The target is bacterial large ribosomal subunit protein bL17.

Target sequence: MRHQKKKVTLDRKKAPREALLKNLTASVILYEKVKTTRAKAKAVQPLVEKMITLGKKGTLTARRELLSFLPTENPVKKIMEDLGKRYAGRTGGYTRIIKLGTRQGDAAEMVTIELV

Starting antibody Fv, with the heavy chain (HC) and light chain (LC) each numbered sequentially: VH: EVQLVESGGGLVQPGGSLRLSCAASGFTFSDFKMNWVRQAPGKGLEWVGEIRNHNKVVTTHYAESVKGRFTISRDDSKNSLYLQMNSLKTEDTAVYYCARGNRYGGDFYSEDNGMDPWGQGTTVTVSS VL: DIVMTQTPLSLSVTPGQPASISCKSSQSLDQPGAPIRVNWVLQKPGQSPQRLIYEASNRSSGVPDRFSGSGSGTDFTLKISRVEAEDVGVYYCMQNVFLPTFGQGTKLEIK

Predicted starting complex, target first:
Amino acid sequence: MRHQKKKVTLDRKKAPREALLKNLTASVILYEKVKTTRAKAKAVQPLVEKMITLGKKGTLTARRELLSFLPTENPVKKIMEDLGKRYAGRTGGYTRIIKLGTRQGDAAEMVTIELV
Amino acid sequence: EVQLVESGGGLVQPGGSLRLSCAASGFTFSDFKMNWVRQAPGKGLEWVGEIRNHNKVVTTHYAESVKGRFTISRDDSKNSLYLQMNSLKTEDTAVYYCARGNRYGGDFYSEDNGMDPWGQGTTVTVSS
Amino acid sequence: DIVMTQTPLSLSVTPGQPASISCKSSQSLDQPGAPIRVNWVLQKPGQSPQRLIYEASNRSSGVPDRFSGSGSGTDFTLKISRVEAEDVGVYYCMQNVFLPTFGQGTKLEIK
Repeated sequence: MRHQKKKVTLDRKKAPREALLKNLTASVILYEKVKTTRAKAKAVQPLVEKMITLGKKGTLTARRELLSFLPTENPVKKIMEDLGKRYAGRTGGYTRIIKLGTRQGDAAEMVTIELV
Repeated sequence: EVQLVESGGGLVQPGGSLRLSCAASGFTFSDFKMNWVRQAPGKGLEWVGEIRNHNKVVTTHYAESVKGRFTISRDDSKNSLYLQMNSLKTEDTAVYYCARGNRYGGDFYSEDNGMDPWGQGTTVTVSS
Repeated sequence: DIVMTQTPLSLSVTPGQPASISCKSSQSLDQPGAPIRVNWVLQKPGQSPQRLIYEASNRSSGVPDRFSGSGSGTDFTLKISRVEAEDVGVYYCMQNVFLPTFGQGTKLEIK
């Protein structure tokens, strides 16, 4: 076994980061409020809002698109069965980001991202 | 003291209907999602459904076994939860519990999250 | 649906001895940025269920410190360090992330 950090740098780093963002998107949907870094919250906010917009359509095509992005079935079910209906009367702005201060160690700016 | 008290159970024939009630006290009822859970004789716990009423939006979810036959409602002004059961089957025979669910907009780490407390249950028997 | 599988389904314990109950989920219950929504519930004979553990490892108020929960991913454990007579009943794990599901239950009896 060789050192992994030099072999397939872009694909490996890109693939784990994409999975992390997809999993974080699912967490916001399932838990409706999550703590994360500001950078990650800014990255997932448009994704969460897009997922809710798909849920508002309520079509089989929208469900398939959700399944292609989200890592498990339960966030898709929640979007289609709950969040789409919950935000039917709203035309965007389904999430907010609230500052929490800096994390000890790496001084990352911490926030919550939550459903409105 | 936080309390949940179910009522309305009884004997009913297959195909019949029954309405259960759950009276809540000792907490801010409107802050919480509410659940129905049932337990058939000699069997384990089975989640029946939930109701959320937050920011003027009401949403419900049901177990597949009851979807289309059962309707959950709530009246936050009366601190009351309801279960309307239609087209009852013998497999719906159970003790029915109401249980407090997660608090809306609460902290991540909170004892208010999870299924607690539970009522004492009300018995529904569906038989000819 | 997320299946919660408990082992053992029945447990007979001498008072004062430890007990351990395992619960496995059909998929990971880890969620980035949020606590694990796994609860342990005890139903004593003739009583309604009562929650012992929330968020996989936190004791509910009034629960003795001989009860502890642990686990992550798909594997969760309830431990009782010293079983007492009042601990008899059926123990259920459950997940409360979305569409709650319960394990089959573990009946604890005194030897």

All structures and binding outcomes here are computed predictions, and none has been measured experimentally.

The first mutant combines HC G105->Q with LC F98->T, and computed binding goes down sharply. In the parent sequence, LC F98 in CDR-L3 lies against target L30, N74, K77 and K78, while HC G105 in CDR-H3 only grazes target K33. The mutant cannot be placed reliably on the target. Threonine may be too small to cover that helical patch, though either change could be responsible.

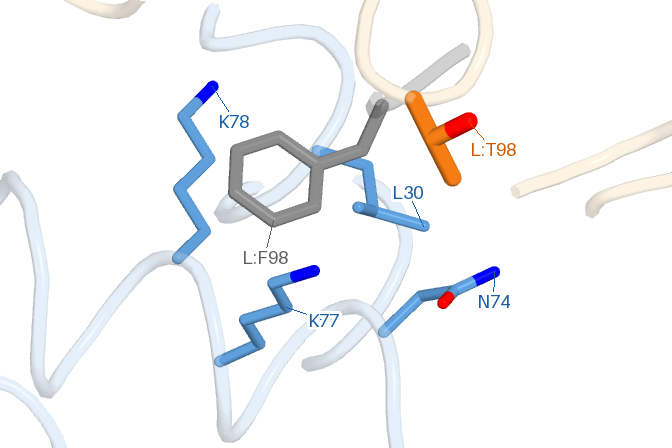
LC F98->T beside target L30, N74, K77 and K78, with the old side chain in gray, the new one in orange and target residues in blue. These views use one predicted model apiece and draw its polar contacts as dashes; the discussion ignores those that don't recur across predictions.

With LC R37->L and LC F98->R, the Fv is a far poorer predicted binder. LC R37 in CDR-L1 normally leans on target Y31, and no dependable binding mode emerges to show what the new residues do. Arginine at LC 98 would bring positive charge toward target K77 and K78, so repulsion is one plausible contributor.

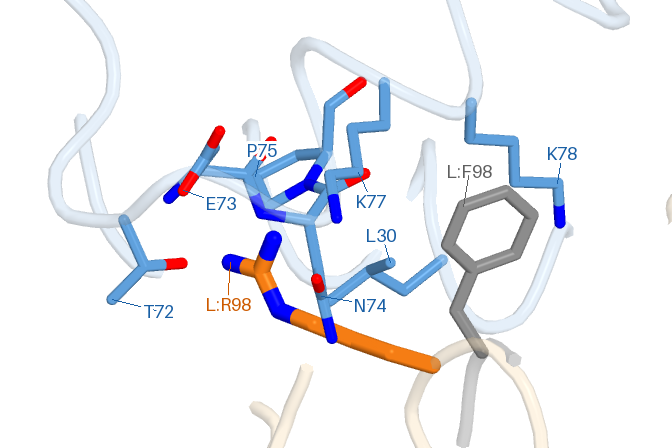
LC F98->R, overlaid on the parent pose, with target L30, T72, E73, N74, P75, K77 and K78.

Pairing HC F108->E with LC A34->L is expected to reduce affinity greatly. The HC F108 ring, in CDR-H3, covers target strand residues K33, V34 and K35 along with T112, and LC A34 in CDR-L1 sits against target Y31. The mutant's position is uncertain, so lost nonpolar packing and crowding by the larger leucine both remain guesses.

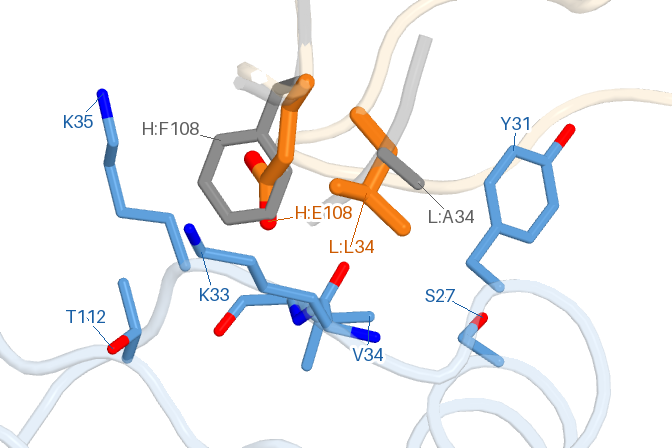
HC F108->E and LC A34->L, overlaid on the parent pose, with target S27, Y31, K33, V34, K35 and T112.

On changing LC P32->Q alone, the modelled interface deteriorates severely. This CDR-L1 proline rests on target helix residues N23 and L24, and with glutamine the complex no longer has a trustworthy arrangement. A long, flexible polar side chain probably fits this spot less well than a compact one.

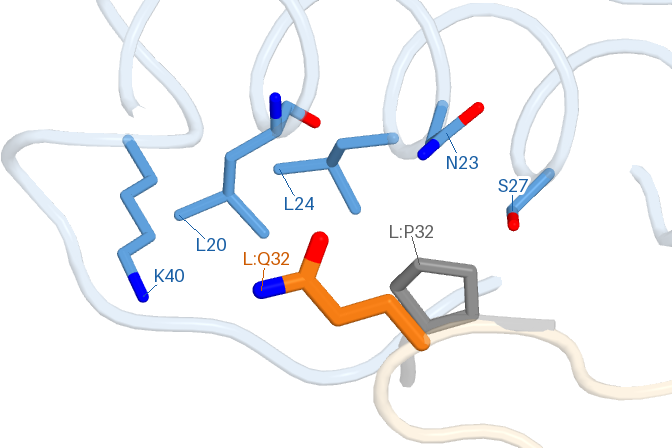
LC P32->Q, overlaid on the parent pose, with target L20, N23, L24, S27 and K40.

The mutant carrying HC G105->A and HC G106->R is predicted to bind much more weakly. In the parent sequence, the HC G106 backbone hydrogen-bonds to target K33; the mutant yields no reliable contacts to compare. Replacing both glycines may restrict the shape of CDR-H3, and the arginine could be unwelcome near a lysine.

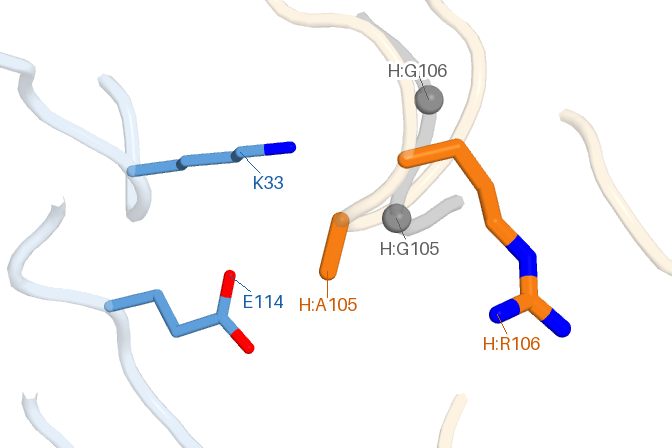
HC G106->R and HC G105->A with target K33 and E114.

HC F108->Q together with LC P32->T leaves computed binding about level, and the parent sequence is kept. HC Q108 gives up the ring's contacts with target V34, K35 and T112, but stays against K33 and hydrogen-bonds to its backbone. LC T32 leaves target N23 and L24 and only brushes V34 and K35, while LC Q31 gains packing against target S27. Gains and losses may cancel, and in this combination neither the ring nor the proline is indispensable.

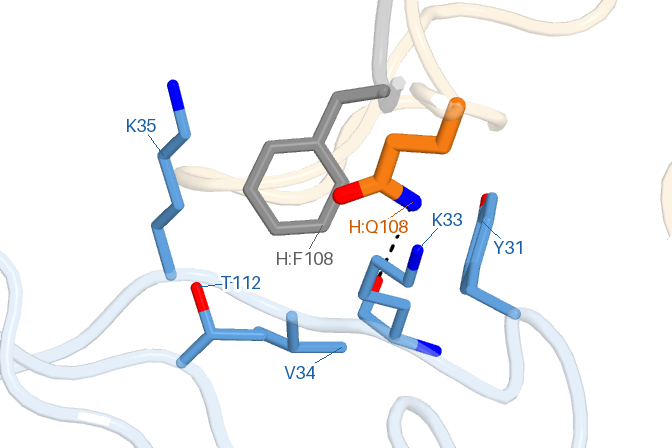
HC F108->Q with target Y31, K33, V34, K35 and T112.

HC T59->R and LC Q27->H make a much poorer predicted binder. HC T59 in CDR-H2 sits against target D82 and hydrogen-bonds to it, whereas LC Q27 in CDR-L1 hardly reaches target T72. Arginine might seem a good partner for that aspartate, but the mutant finds no convincing placement. Its bulk, or the nearby target K78, K85 and R86, may work against it, although the histidine could also matter.

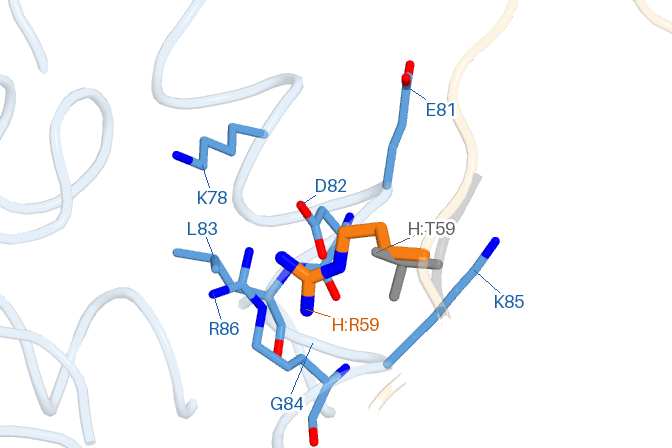
HC T59->R, overlaid on the parent pose, with target K78, E81, D82, L83, G84, K85 and R86.

After HC G106->D and LC R37->Y, computed binding falls steeply. The original residues supply a backbone hydrogen bond to target K33 and packing on target Y31, respectively. The new complex is too uncertain to show whether either survives, so the contacts cannot assign the loss.

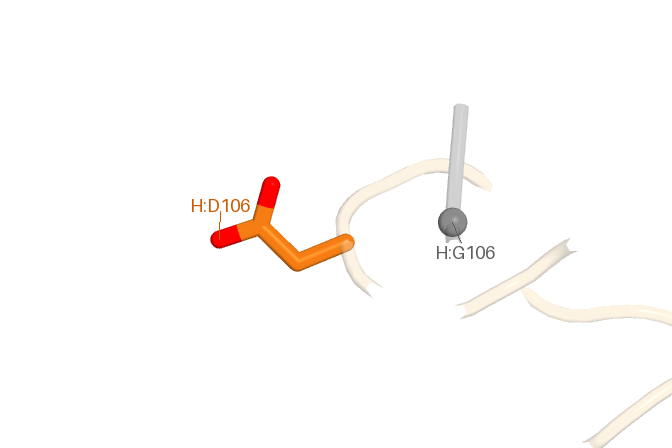
HC G106->D, overlaid on the parent pose, with no target residue near enough to be drawn.

The single change LC F98->W is expected to enhance affinity, and it joins the parent sequence. Tryptophan keeps the packing on target K77 and K78, though not on L30 and N74, and elsewhere HC R52 forms a salt bridge with target E32. The broad indole probably suits the long, positively charged lysine side chains. A preference for an aromatic ring here would also fit the earlier threonine and arginine mutants.

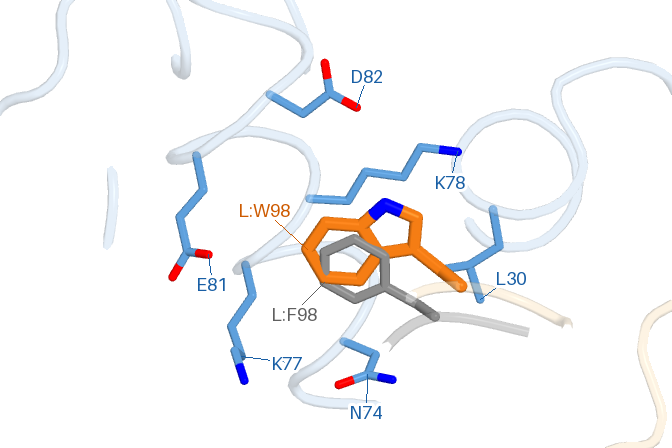
LC F98->W with target L30, N74, K77, K78, E81 and D82.

With HC N55->D and HC F108->L added, the modelled interface improves, and both changes are carried forward. HC N55 in CDR-H2 just skims target V116, and the aspartate has no lasting contact. HC L108 retains target K33 but lets go of V34 and K35. Meanwhile, framework residue HC H61 reaches target E81, LC W98 settles against target L30, and the salt bridge from HC R52 to target E32 disappears. The local contacts do not explain the gain, which may come from these wider adjustments.

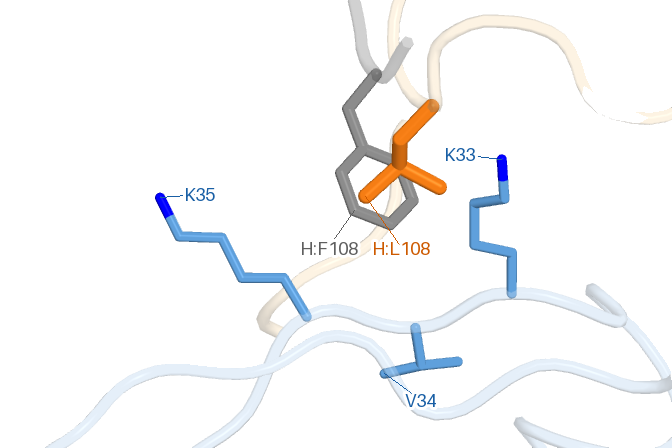
HC F108->L with target K33, V34 and K35.

A mutant with HC L108->Q and LC V97->M is predicted to bind more weakly and is set aside. Glutamine again touches target K33 and hydrogen-bonds to its backbone, and methionine in CDR-L3 covers target L30 and Y31 as valine did. The visible loss is between HC H61 and target E81. An added hydrogen bond evidently does not guarantee a gain, perhaps because polar groups must shed water to form it.

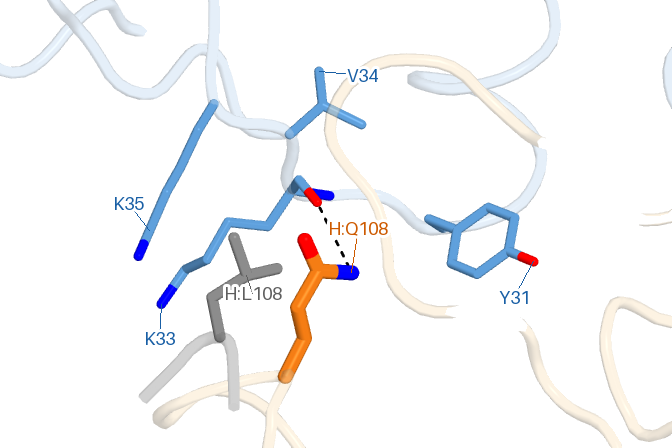
HC L108->Q with target Y31, K33, V34 and K35.

Introducing HC G106->W and LC G33->E sends computed binding down a long way. HC W106 preserves the backbone hydrogen bond to target K33. LC E33 in CDR-L1 meets target L24, V34 and T36 and forms a salt bridge with K40, but loses the glycine's backbone-to-backbone hydrogen bond with target K35. Although the neighbouring LC P32 and P35 gain contacts, packing is lost between HC H61 and target E81, LC Q31 and target S27, and LC W98 and target L30. Accommodating side chains at these glycines may disturb the wider fit.

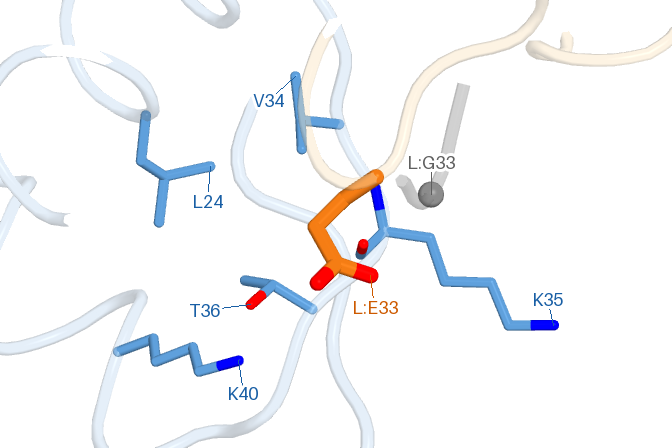
LC G33->E with target L24, V34, K35, T36 and K40.

For LC Q27->L with LC V97->F, the modelled interface deteriorates markedly. LC 27 trades a faint contact with target T72 for one with N74. LC F97 still lies on target L30 and Y31, but the Fv shifts on the target and LC W98 loses target L30. Together with the methionine mutant, this suggests limited room at LC 97, though neither change there is tested alone.

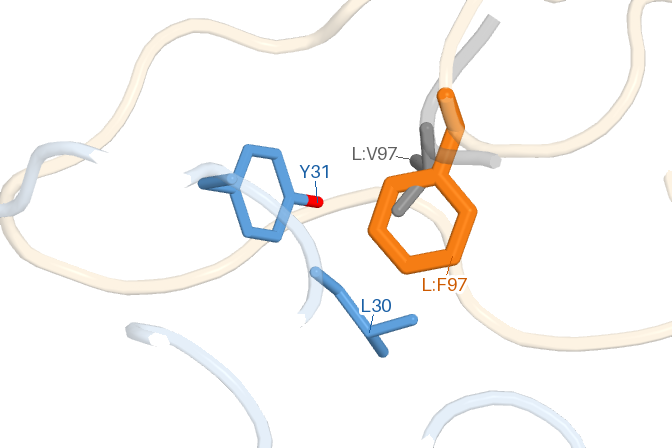
LC V97->F with target L30 and Y31.

HC D107->S and LC Q31->Y give a far better predicted binder, which becomes the parent sequence. LC Q31 in CDR-L1 hydrogen-bonds to target S27 and rests on target S27 and Y31. The tyrosine drops that bond and spreads across target S27, L30 and Y31. LC P32 gains packing on target N23 and L24, as does HC L108 on target V34, while HC T59 loses its hydrogen bond to target D82. An aromatic ring plausibly suits this largely nonpolar helix face. HC 107 has no persistent target contact before or after, but it could contribute through the shape or charge of CDR-H3.

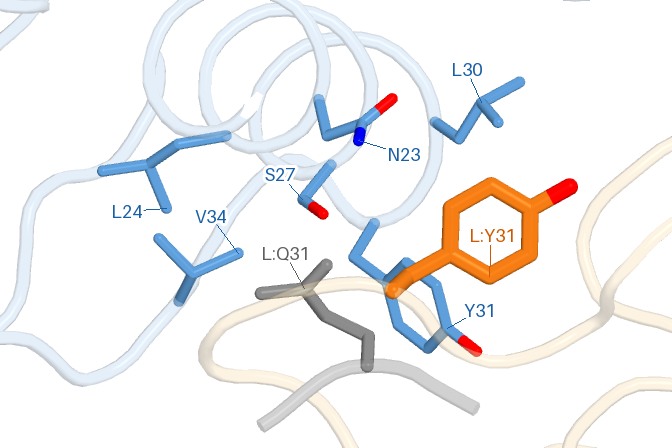
LC Q31->Y with target N23, L24, S27, L30, Y31 and V34.

HC V58->Y is expected to reduce affinity and is not retained. The CDR-H2 valine lightly touches target K85, and tyrosine finds no stable partner. HC R52 and HC V57 both stop packing against target R86. Salt bridges appear from HC R52 to target D82 and from HC K56 to target E32, but HC R52 also approaches the like-charged target K78. The new ion pairs seem not to repay the lost packing and possible repulsion.

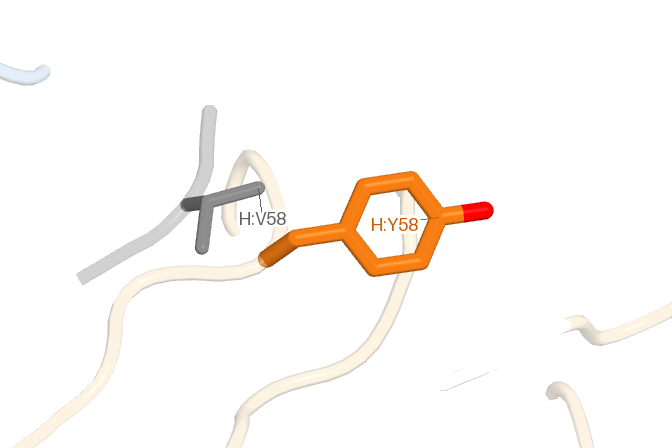
HC V58->Y, with no target residue near enough to be drawn.

The best design overall carries HC N55->D, D107->S and F108->L with LC Q31->Y and F98->W. Its interface is confidently modelled, and it is predicted to bind much more tightly than the starting Fv.

Final sequence: VH: EVQLVESGGGLVQPGGSLRLSCAASGFTFSDFKMNWVRQAPGKGLEWVGEIRNHDKVVTTHYAESVKGRFTISRDDSKNSLYLQMNSLKTEDTAVYYCARGNRYGGSLYSEDNGMDPWGQGTTVTVSS VL: DIVMTQTPLSLSVTPGQPASISCKSSQSLDYPGAPIRVNWVLQKPGQSPQRLIYEASNRSSGVPDRFSGSGSGTDFTLKISRVEAEDVGVYYCMQNVWLPTFGQGTKLEIK

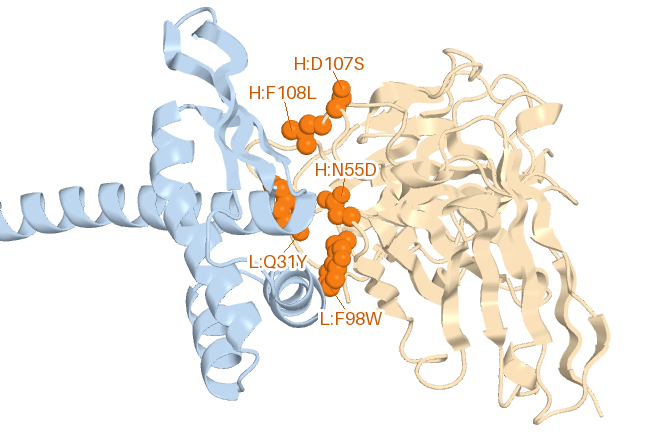
The whole final complex, with the target in pale blue, the binder in pale orange and side chains that differ from the start as orange spheres.

Against bL17, the predictions favor aromatic and compact nonpolar side chains around target L30 and Y31. Tryptophan at LC 98 spans target L30, N74, K77 and K78, and is the only gain isolated by a single change. Tyrosine at LC 31, introduced alongside HC S107, covers target S27, L30 and Y31. LC P32, A34, P35 and V97 fill in along the same helix, and LC R37 adds packing on target Y31.

Along the target strand, the favored design keeps glycines at LC 33 and HC 106, whose backbones hydrogen-bond to target K35 and K33, and places HC L108 against target K33 and V34. HC R52 and V57 cover target R86, HC R52 also pairs with target E32, and HC T59 and H61 rest on target D82.

The predictions disfavor glutamine at LC 32 and tyrosine at HC 58. Less certainly, since the evidence comes from paired changes, they argue against replacing the interface glycines, enlarging LC 97 or HC 59, or removing the ring at LC 98. New salt bridges and hydrogen bonds are no assurance of better computed binding when existing packing is lost.